# Designing a minibinder against a bacterial DUF4258 protein

The target is a DUF4258 domain-containing protein from bacteria, and the sequence shown may be just one domain of it.

Target sequence: MWDVTDKWGNRIELTDERWQHIIEYHWELRHSLDKVLSTVRTGRRKQSLMDPHKYTYYKDFEGLPHNYTRIVVIVKLIRNNFIITAYPIRKRR

Starting minibinder: NENLSPAEREARRRRARRIVRRIRREMERMADRFVRRHGSLELLKRAMGVGEDAESVEDFVQSFIAQAPSLEDLQRRYRRFVRYVRANQ

Here is the predicted structure of the unmutated complex.
């Protein structure tokens, strides 16, 4: 279980079960938990147009595997704020 | 299941990772071809109901995979994606 607070004061949780789901789908993130949490803590965010309680946080990093450059974290901000999922992408390619 | 041995849980995870990796590769290939032919990633986003913020085929595919709640659901969504792309060749 992990908790992070974003730049807007929201306390957002990540459960062990959810973390296992994330790395099952995106194995390359298995050593990047701190970067996933950092993305929520200090990253930029956009609100979903389709679900106003869903937000996309993103942050660029050096040293991600496979030439990935950015981590994306999807968060639900309602009453119990939590990380839904995360994945890496290659920005500007 | 929660009663699986550590070895059985790891084997299940390895199988899941292989399936996801195959789906990612195939979707990137198909979506890239689709976008080149139709000039728009937006058609895929609307048809699949995901990836609203995606700026590239890679972003779209990663978002598509990441938002599936289970491997079974991912495989079902993948089959729907394939049917759509083939129907609009």

Nothing here was measured: the structures and all effects on binding are computational predictions.

## The third helix and the loop after it

We began with Ala68→Tyr, in the loop after the binder's third helix, where the alanine only grazed the target's Tyr25. The modelled interaction got weaker, and we kept the starting design as the baseline. The variant could not be placed on the target with confidence. Perhaps this loop had no room for a ring, though so faint an original contact gave us little to go on.

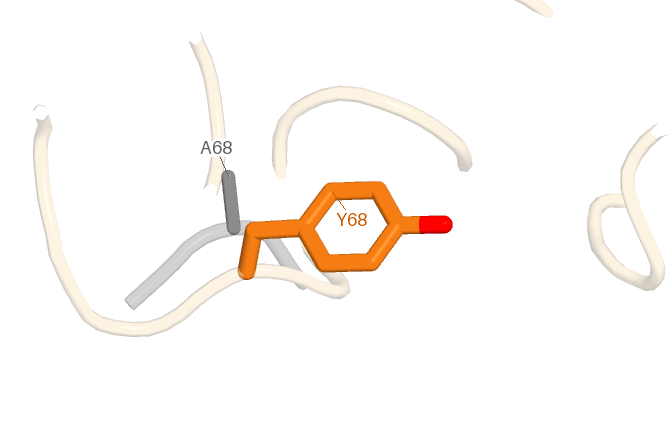
Ala68→Tyr, with no target residue near enough to draw; close-ups show the old side chain in gray, the new one in orange and target residues in blue. These views use one predicted model apiece and draw its polar contacts as dashes; the text goes by what most predictions agree on, which may be fewer bonds.

Next came Glu58→Arg, on the third helix itself. The glutamate lay against the target's Arg90 and formed a salt bridge with it. This mutation weakened the predicted interaction and was dropped. Again no reliable binding arrangement emerged, plausibly because a pair of opposite charges had become two positive charges facing each other.

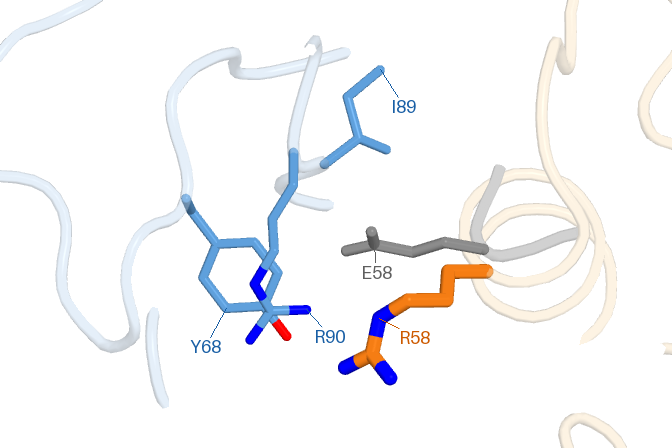
Glu58→Arg with the target's Tyr68, Ile89 and Arg90.

Further along that helix, Ile65→Asn replaced a hydrophobic side chain that rested on the target's Tyr25. The modelled interaction hardly changed, so the baseline stood. The asparagine only brushed Tyr25, while the binder's Arg24 gained a salt bridge to the target's Glu28, and its Gln62 settled against the target's His26. Either those gains offset the loss, or the isoleucine had contributed little.

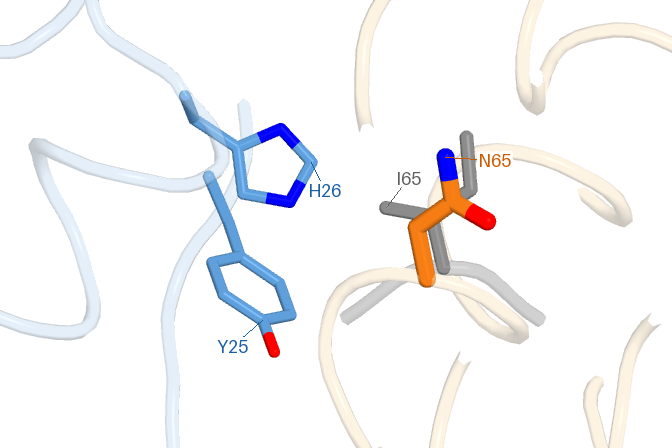
Ile65→Asn with the target's Tyr25 and His26.

## The first helix

Ala16→Lys/Val20→Ile changed two positions a turn apart on the binder's first helix. The alanine touched the target's Glu24, and the valine touched its Tyr25. The modelled interaction got stronger, and this variant became the baseline.

Lys16 now formed a salt bridge with Glu24, and Ile20 kept the contact with Tyr25. Elsewhere, the binder's Gln62 came to lie against the target's His26, and its Glu55 lost a salt bridge to the target's Lys91. Both mutations made chemical sense: a positive charge beside an acid, and a little more hydrocarbon beside a ring. But they arrived together, so we could not credit either one alone.

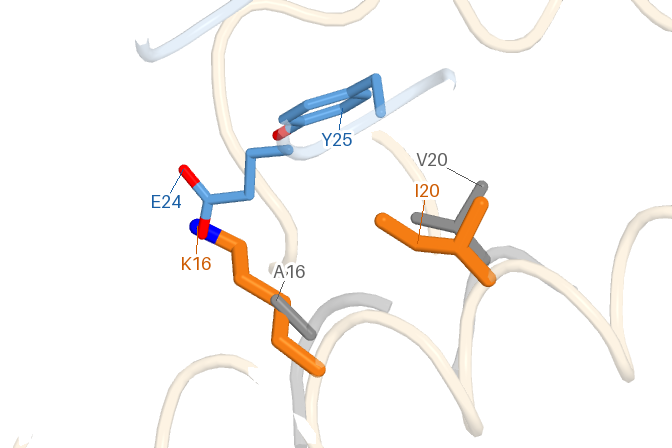
Ala16→Lys/Val20→Ile with the target's Glu24 and Tyr25.

## Along the target's strand, from Thr85 to Arg90

Back on the third helix, we had Ala66→Leu. The alanine sat among the target's His26, Thr85 and Tyr87, with its backbone hydrogen-bonded to Thr85. With leucine, the predicted interaction became much weaker, and the variant was discarded. There was no trustworthy complex to inspect. The likely problem was space, since a branched side chain would struggle to fit where a methyl group was already closely surrounded.

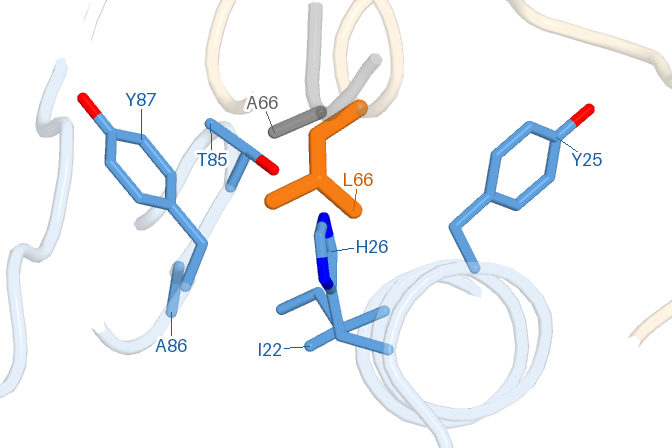
Ala66→Leu with target residues including His26, Thr85 and Tyr87.

Asp59→Asn removed the charge from a third-helix residue that leaned on the target's Ile89. It left the modelled interaction about where it was, and we did not carry it forward. The asparagine still touched Ile89 and added a hydrogen bond to the backbone of the target's Arg90, while the binder's Asp53 paired with the target's Lys46. Apparently the charge at 59 was dispensable, and new contacts did not guarantee a gain.

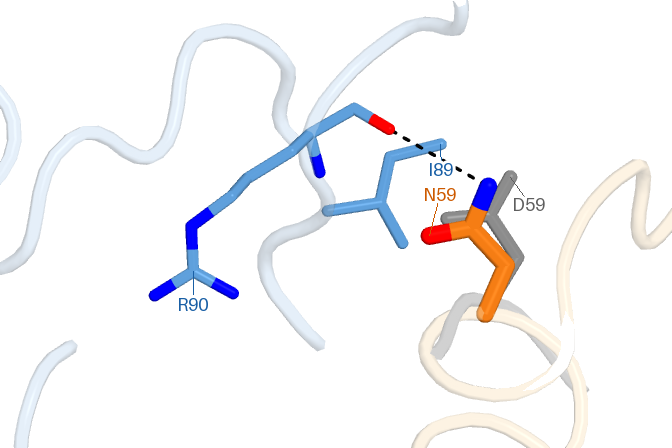
Asp59→Asn with the target's Ile89 and Arg90.

Then came Asp53→Glu/Glu58→Leu. Asp53, in the loop before the third helix, hydrogen-bonded to the target's Thr56, and in this baseline Glu58 had no consistent partner. The predicted interaction was again essentially unchanged, so neither mutation was kept.

The longer Glu53 rested on Thr56 and hydrogen-bonded to the target's Tyr87. Leu58 lay against the target's Arg90, and the binder's Glu55 recovered its salt bridge to Lys91. This suggested that a charge at 58 was not essential here, although one mutation could have masked the other.

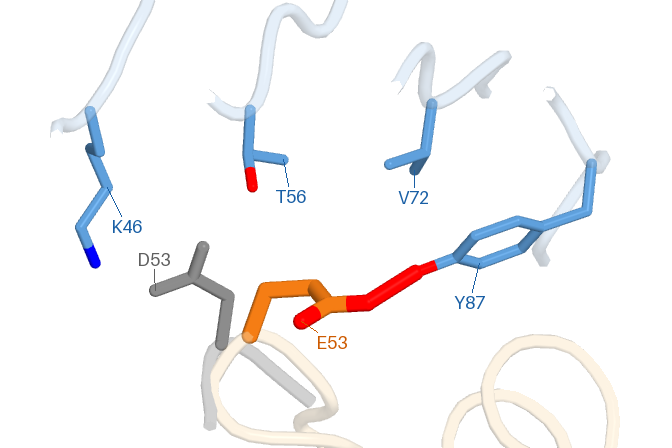
Asp53→Glu with the target's Lys46, Thr56, Val72 and Tyr87.

Gln62→Ser shortened a well-connected residue in the middle of the third helix. The glutamine lay against the target's His26, Tyr87 and Ile89, and hydrogen-bonded to its Glu28, its Tyr68 and the backbone of its Pro88. The binder's backbone here also bonded to His26. We saw a weaker modelled interaction and retained the glutamine.

Serine preserved only the backbone bond to His26 and the contact with Tyr87. The binder's Ala66 also lost touch with His26, though its Asp53 gained a salt bridge to the target's Lys46. Serine was probably too short to reach the other partners.

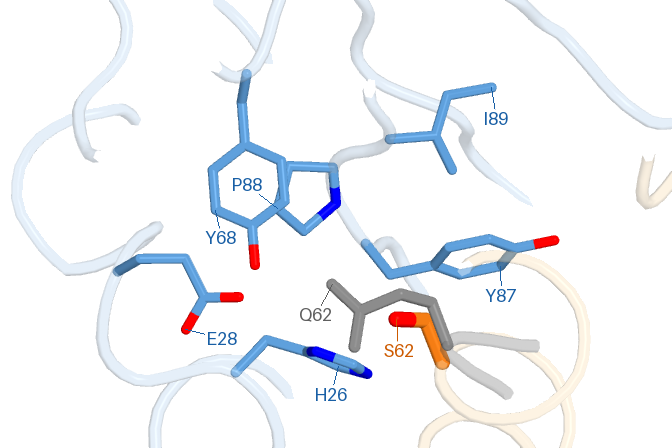
Gln62→Ser with the target's His26, Glu28, Tyr68, Tyr87, Pro88 and Ile89.

Ala66→Ser added a hydroxyl to the methyl group enclosed by the target's His26, Thr85 and Tyr87. This strengthened the predicted interaction, and the serine joined Lys16 and Ile20 in the baseline.

Ser66 kept those neighbours and added hydrogen bonds to His26, Thr85 and the backbone of the target's Ala86. Its own backbone bonded to the target's His21 as well as Thr85. Elsewhere, the backbone of the binder's Ala68 bonded to the target's Tyr25 and Asp53 paired with Lys46, although Gln62 slipped off His26. We inferred that this site was cramped but polar, with room for a hydroxyl and partners to satisfy it.

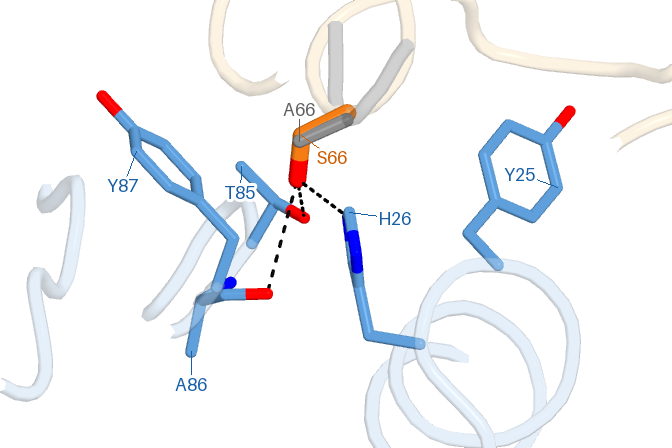
Ala66→Ser with the target's Tyr25, His26, Thr85, Ala86 and Tyr87.

## Around the target's Tyr25 and Ile84

On the first helix, Ile20→Tyr put a ring in place of the aliphatic side chain touching the target's Tyr25. The modelled interaction got weaker, so isoleucine stayed. The tyrosine did contact Tyr25, and it both touched and hydrogen-bonded to the target's Glu24. But the binder's Arg17 left Glu24, Ser66 lost a hydrogen bond to Thr85, and Leu71 lost its backbone bond to Tyr25. The ring may have made its own contacts by nudging the rest of the binder out of place.

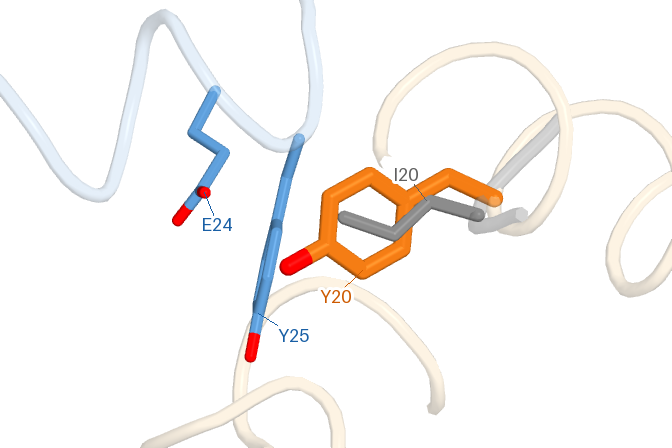
Ile20→Tyr with the target's Glu24 and Tyr25.

At the end of the third helix we had Gln67→Phe, where the glutamine hydrogen-bonded to the target's Lys54. The result was a stronger modelled interaction, and Phe67 entered the baseline.

The ring settled onto the target's Ile74, Ile84 and Thr85. The loop before the helix also changed partners: the binder's Asp53 moved from the target's Lys46 to its Ser48, Glu55 took over the salt bridge to Lys46, and Glu52 let go of the Leu49 backbone. The binder's Arg17 lost contact with Glu24. Most likely, covering a hydrophobic patch was worth more than the glutamine's hydrogen bond.

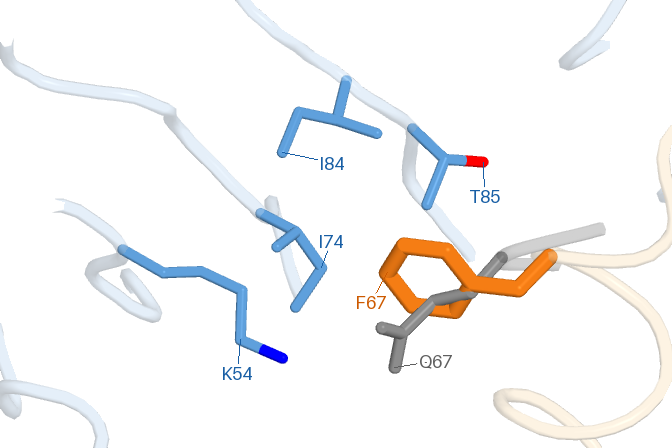
Gln67→Phe with the target's Lys54, Ile74, Ile84 and Thr85.

In the following loop, Ser70→Gly removed the side chain from a residue whose backbone hydrogen-bonded to the target's Tyr25. The predicted interaction weakened, and we kept the serine. The backbone bond survived, so the direct contact did not explain the result. Farther away, Ser66 lost contact with the target's His26, and the binder's Glu52 displaced Asp53 at the target's Ser48 while also engaging Leu49. One possibility is that glycine made the loop too flexible.

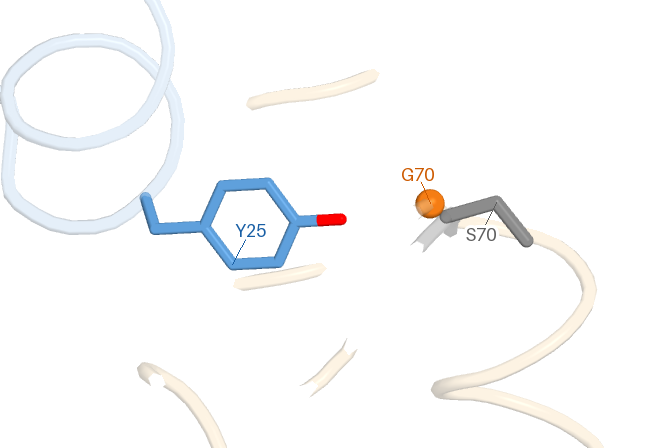
Ser70→Gly with the target's Tyr25.

## The second and third helices and their connecting loop

Gln62→Asn kept the amide but shortened it by one carbon. In this baseline, the glutamine lay against the target's His26, Tyr87 and Ile89 and bonded to the Pro88 backbone. Here the modelled interaction became weaker, leaving the baseline as it was.

Asparagine still touched His26 and Tyr87, but reached neither Pro88 nor Ile89. The binder's Ser66 also lost its packing against His26 and Tyr87 and its hydrogen bond to Thr85, though Arg24 gained a bond to His26. Taken with the serine variant, this suggested that position 62 needed glutamine's length.

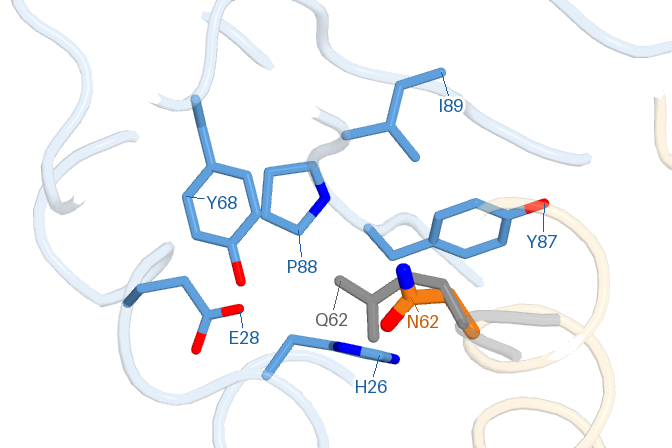
Gln62→Asn with the target's His26, Glu28, Tyr68, Tyr87, Pro88 and Ile89.

Ala47→Gly fell on the binder's second helix, at a residue with no lasting contact with the target. It made no appreciable difference to the predicted interaction and was not adopted. Glycine found no partner either, and the only loss was Ser66's packing against the target's His26. That fitted a position lying outside the interface.

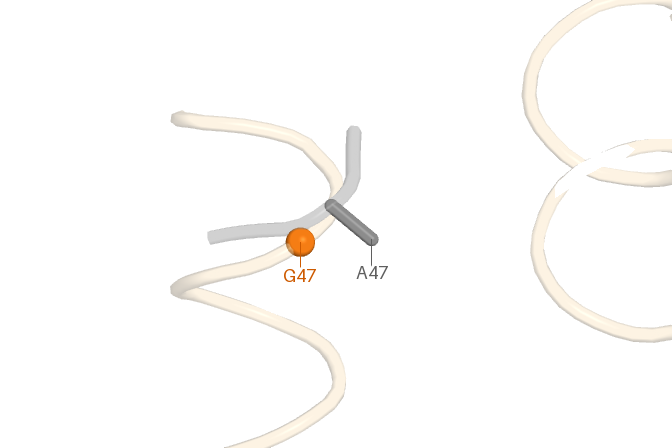
Ala47→Gly, with no target residue near enough to draw.

Glu55→Ile/Gln62→Leu replaced two polar residues with hydrophobic ones. Glu55, in the connecting loop, paired with the target's Lys46 and touched its Tyr58, while Gln62 had its contacts with His26, Tyr87, Pro88 and Ile89. The modelled interaction got far weaker, and both mutations were rejected.

Ile55 merely skimmed the target's Arg92, and Leu62 kept only Tyr87. The binder's Asp53 left Ser48 and its Glu58 left Ile89, although Arg17 regained Glu24 and Phe67 touched Lys54. Neither new side chain could make the polar bonds of the old one. That probably mattered, but we could not divide the loss between them.

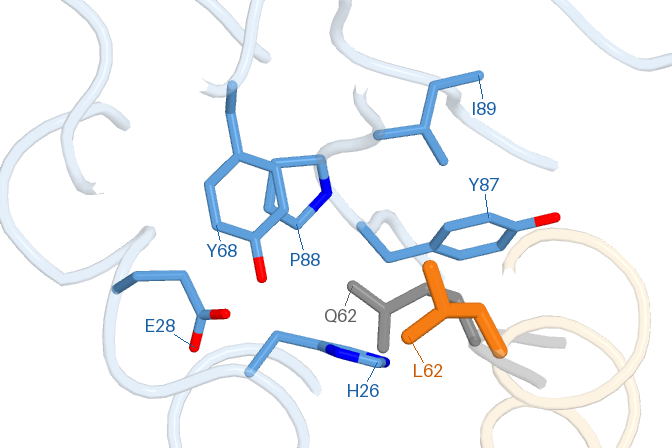
Gln62→Leu with the target's His26, Glu28, Tyr68, Tyr87, Pro88 and Ile89.

## The fourth helix and the loop before it

In Ala68→Trp/Leu74→Lys, both positions were near the target's Tyr25. The alanine bonded to it through its backbone, and the leucine, on the fourth helix, made only glancing contact. The predicted interaction was much weaker, so the baseline held.

Trp68 had no stable contact with the target, whereas Lys74 lay against Tyr25. The binder's Asp53 and Glu55 lost their partners Ser48 and Lys46, while Glu52 picked up Leu49 and Asp59 picked up Ile89. Given the earlier tyrosine at 68, we suspected that a large ring disturbed this loop, but the lysine may also have contributed.

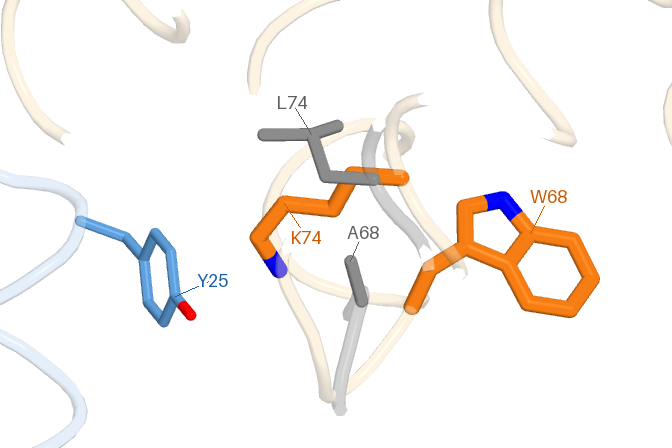
Ala68→Trp/Leu74→Lys with the target's Tyr25.

## The face of the third helix

Ser66→Trp put the largest side chain where serine nestled among the target's His26, Thr85 and Tyr87, hydrogen-bonding to His26 and Thr85 and, through its backbone, to His21. The modelled interaction weakened sharply, and we kept Ser66. No dependable binding position was found. As with leucine, the simplest reading was that the side chain did not fit.

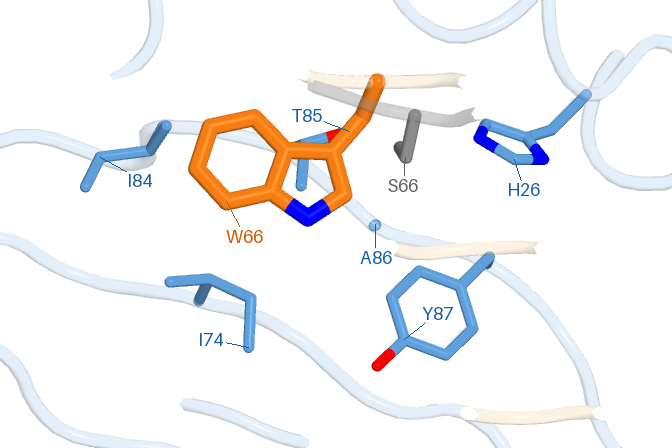
Ser66→Trp with target residues including His26, Thr85 and Tyr87.

Glu55→Phe/Ser66→Asn altered that same serine, along with the glutamate that contacted the target's Lys46 and Tyr58. This pair made the predicted interaction far weaker and was set aside. The bound arrangement was too uncertain for us to read contacts from it. Asparagine is polar but may already have been too large for position 66, and phenylalanine could not form a salt bridge with Lys46. Either or both could have been responsible.

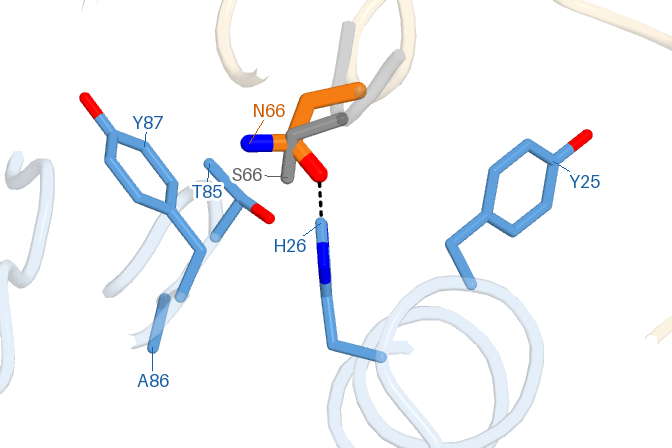
Ser66→Asn with the target's Tyr25, His26, Thr85, Ala86 and Tyr87.

With Glu58→Tyr, we returned to a glutamate that in this baseline lay against the target's Ile89 and Arg90, forming a salt bridge with Arg90 and a hydrogen bond to its backbone. The modelled interaction got much weaker, and the glutamate remained.

The tyrosine found no steady partner. The binder's Arg24 lost its salt bridge to Glu28 and Asp53 left Ser48, though Glu52 gained Leu49 and Asp59 gained Ile89. Since leucine had been tolerated in an earlier double variant, lost charge may not have been the whole story. The bulky ring probably also fitted poorly.

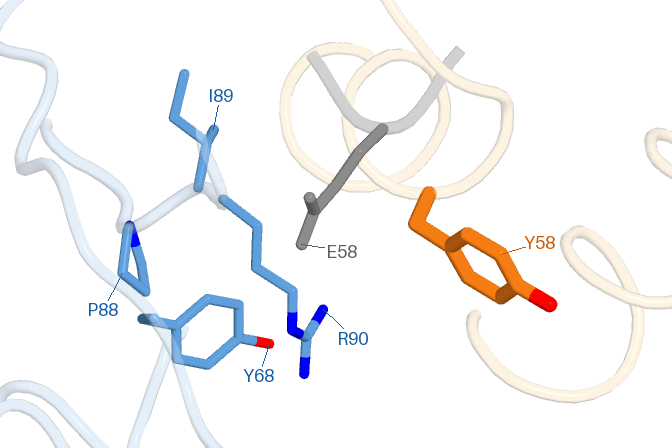
Glu58→Tyr with the target's Tyr68, Pro88, Ile89 and Arg90.

## What this target wants from a binder

The best design carried Ala16→Lys/Val20→Ile/Ala66→Ser/Gln67→Phe. Its modelled interaction was far stronger than that of the starting design, and its interface was predicted with confidence.

Final minibinder: NENLSPAEREARRRRKRRIIRRIRREMERMADRFVRRHGSLELLKRAMGVGEDAESVEDFVQSFISFAPSLEDLQRRYRRFVRYVRANQ

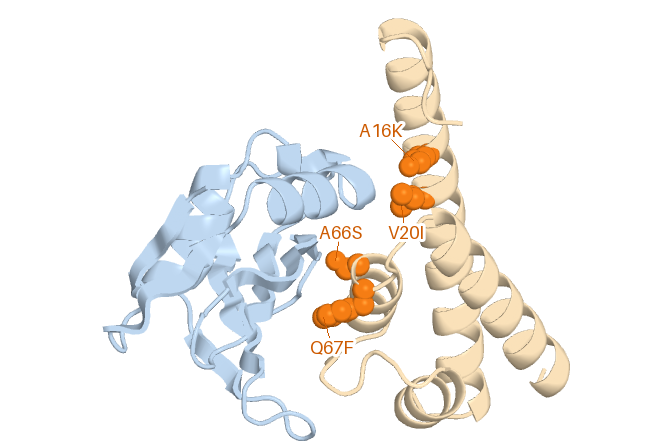
The final complex, with the target in pale blue, the binder in pale orange and the side chains that differ from the start as orange spheres.

The predictions favor an interface carried by the binder's third helix. Position 66 does best with a small hydrogen-bonding side chain, serine, between the target's His26, Thr85 and Tyr87. Next door, position 67 suits a large hydrophobic one, phenylalanine, over the target's Ile74 and Ile84. Position 62 favors glutamine, long and polar enough to bond to the Pro88 backbone, and glutamate at 58 complements the target's Arg90.

Around that core, the predictions favor lysine at 16 facing the target's Glu24, together with a mid-sized aliphatic residue at 20 against its Tyr25. The binder's backbone at 68, 70 and 71 also holds Tyr25. Glutamate at 55, near the target's Lys46, looks worth keeping, though it was only ever changed alongside another residue. Binder positions 47, 59 and 65 each tolerated the one substitution tried.

The predictions argue against bulk at 66, rings at 20, 58 and 68, a shorter side chain at 62, glycine at 70, and a positive charge facing the target's Arg90.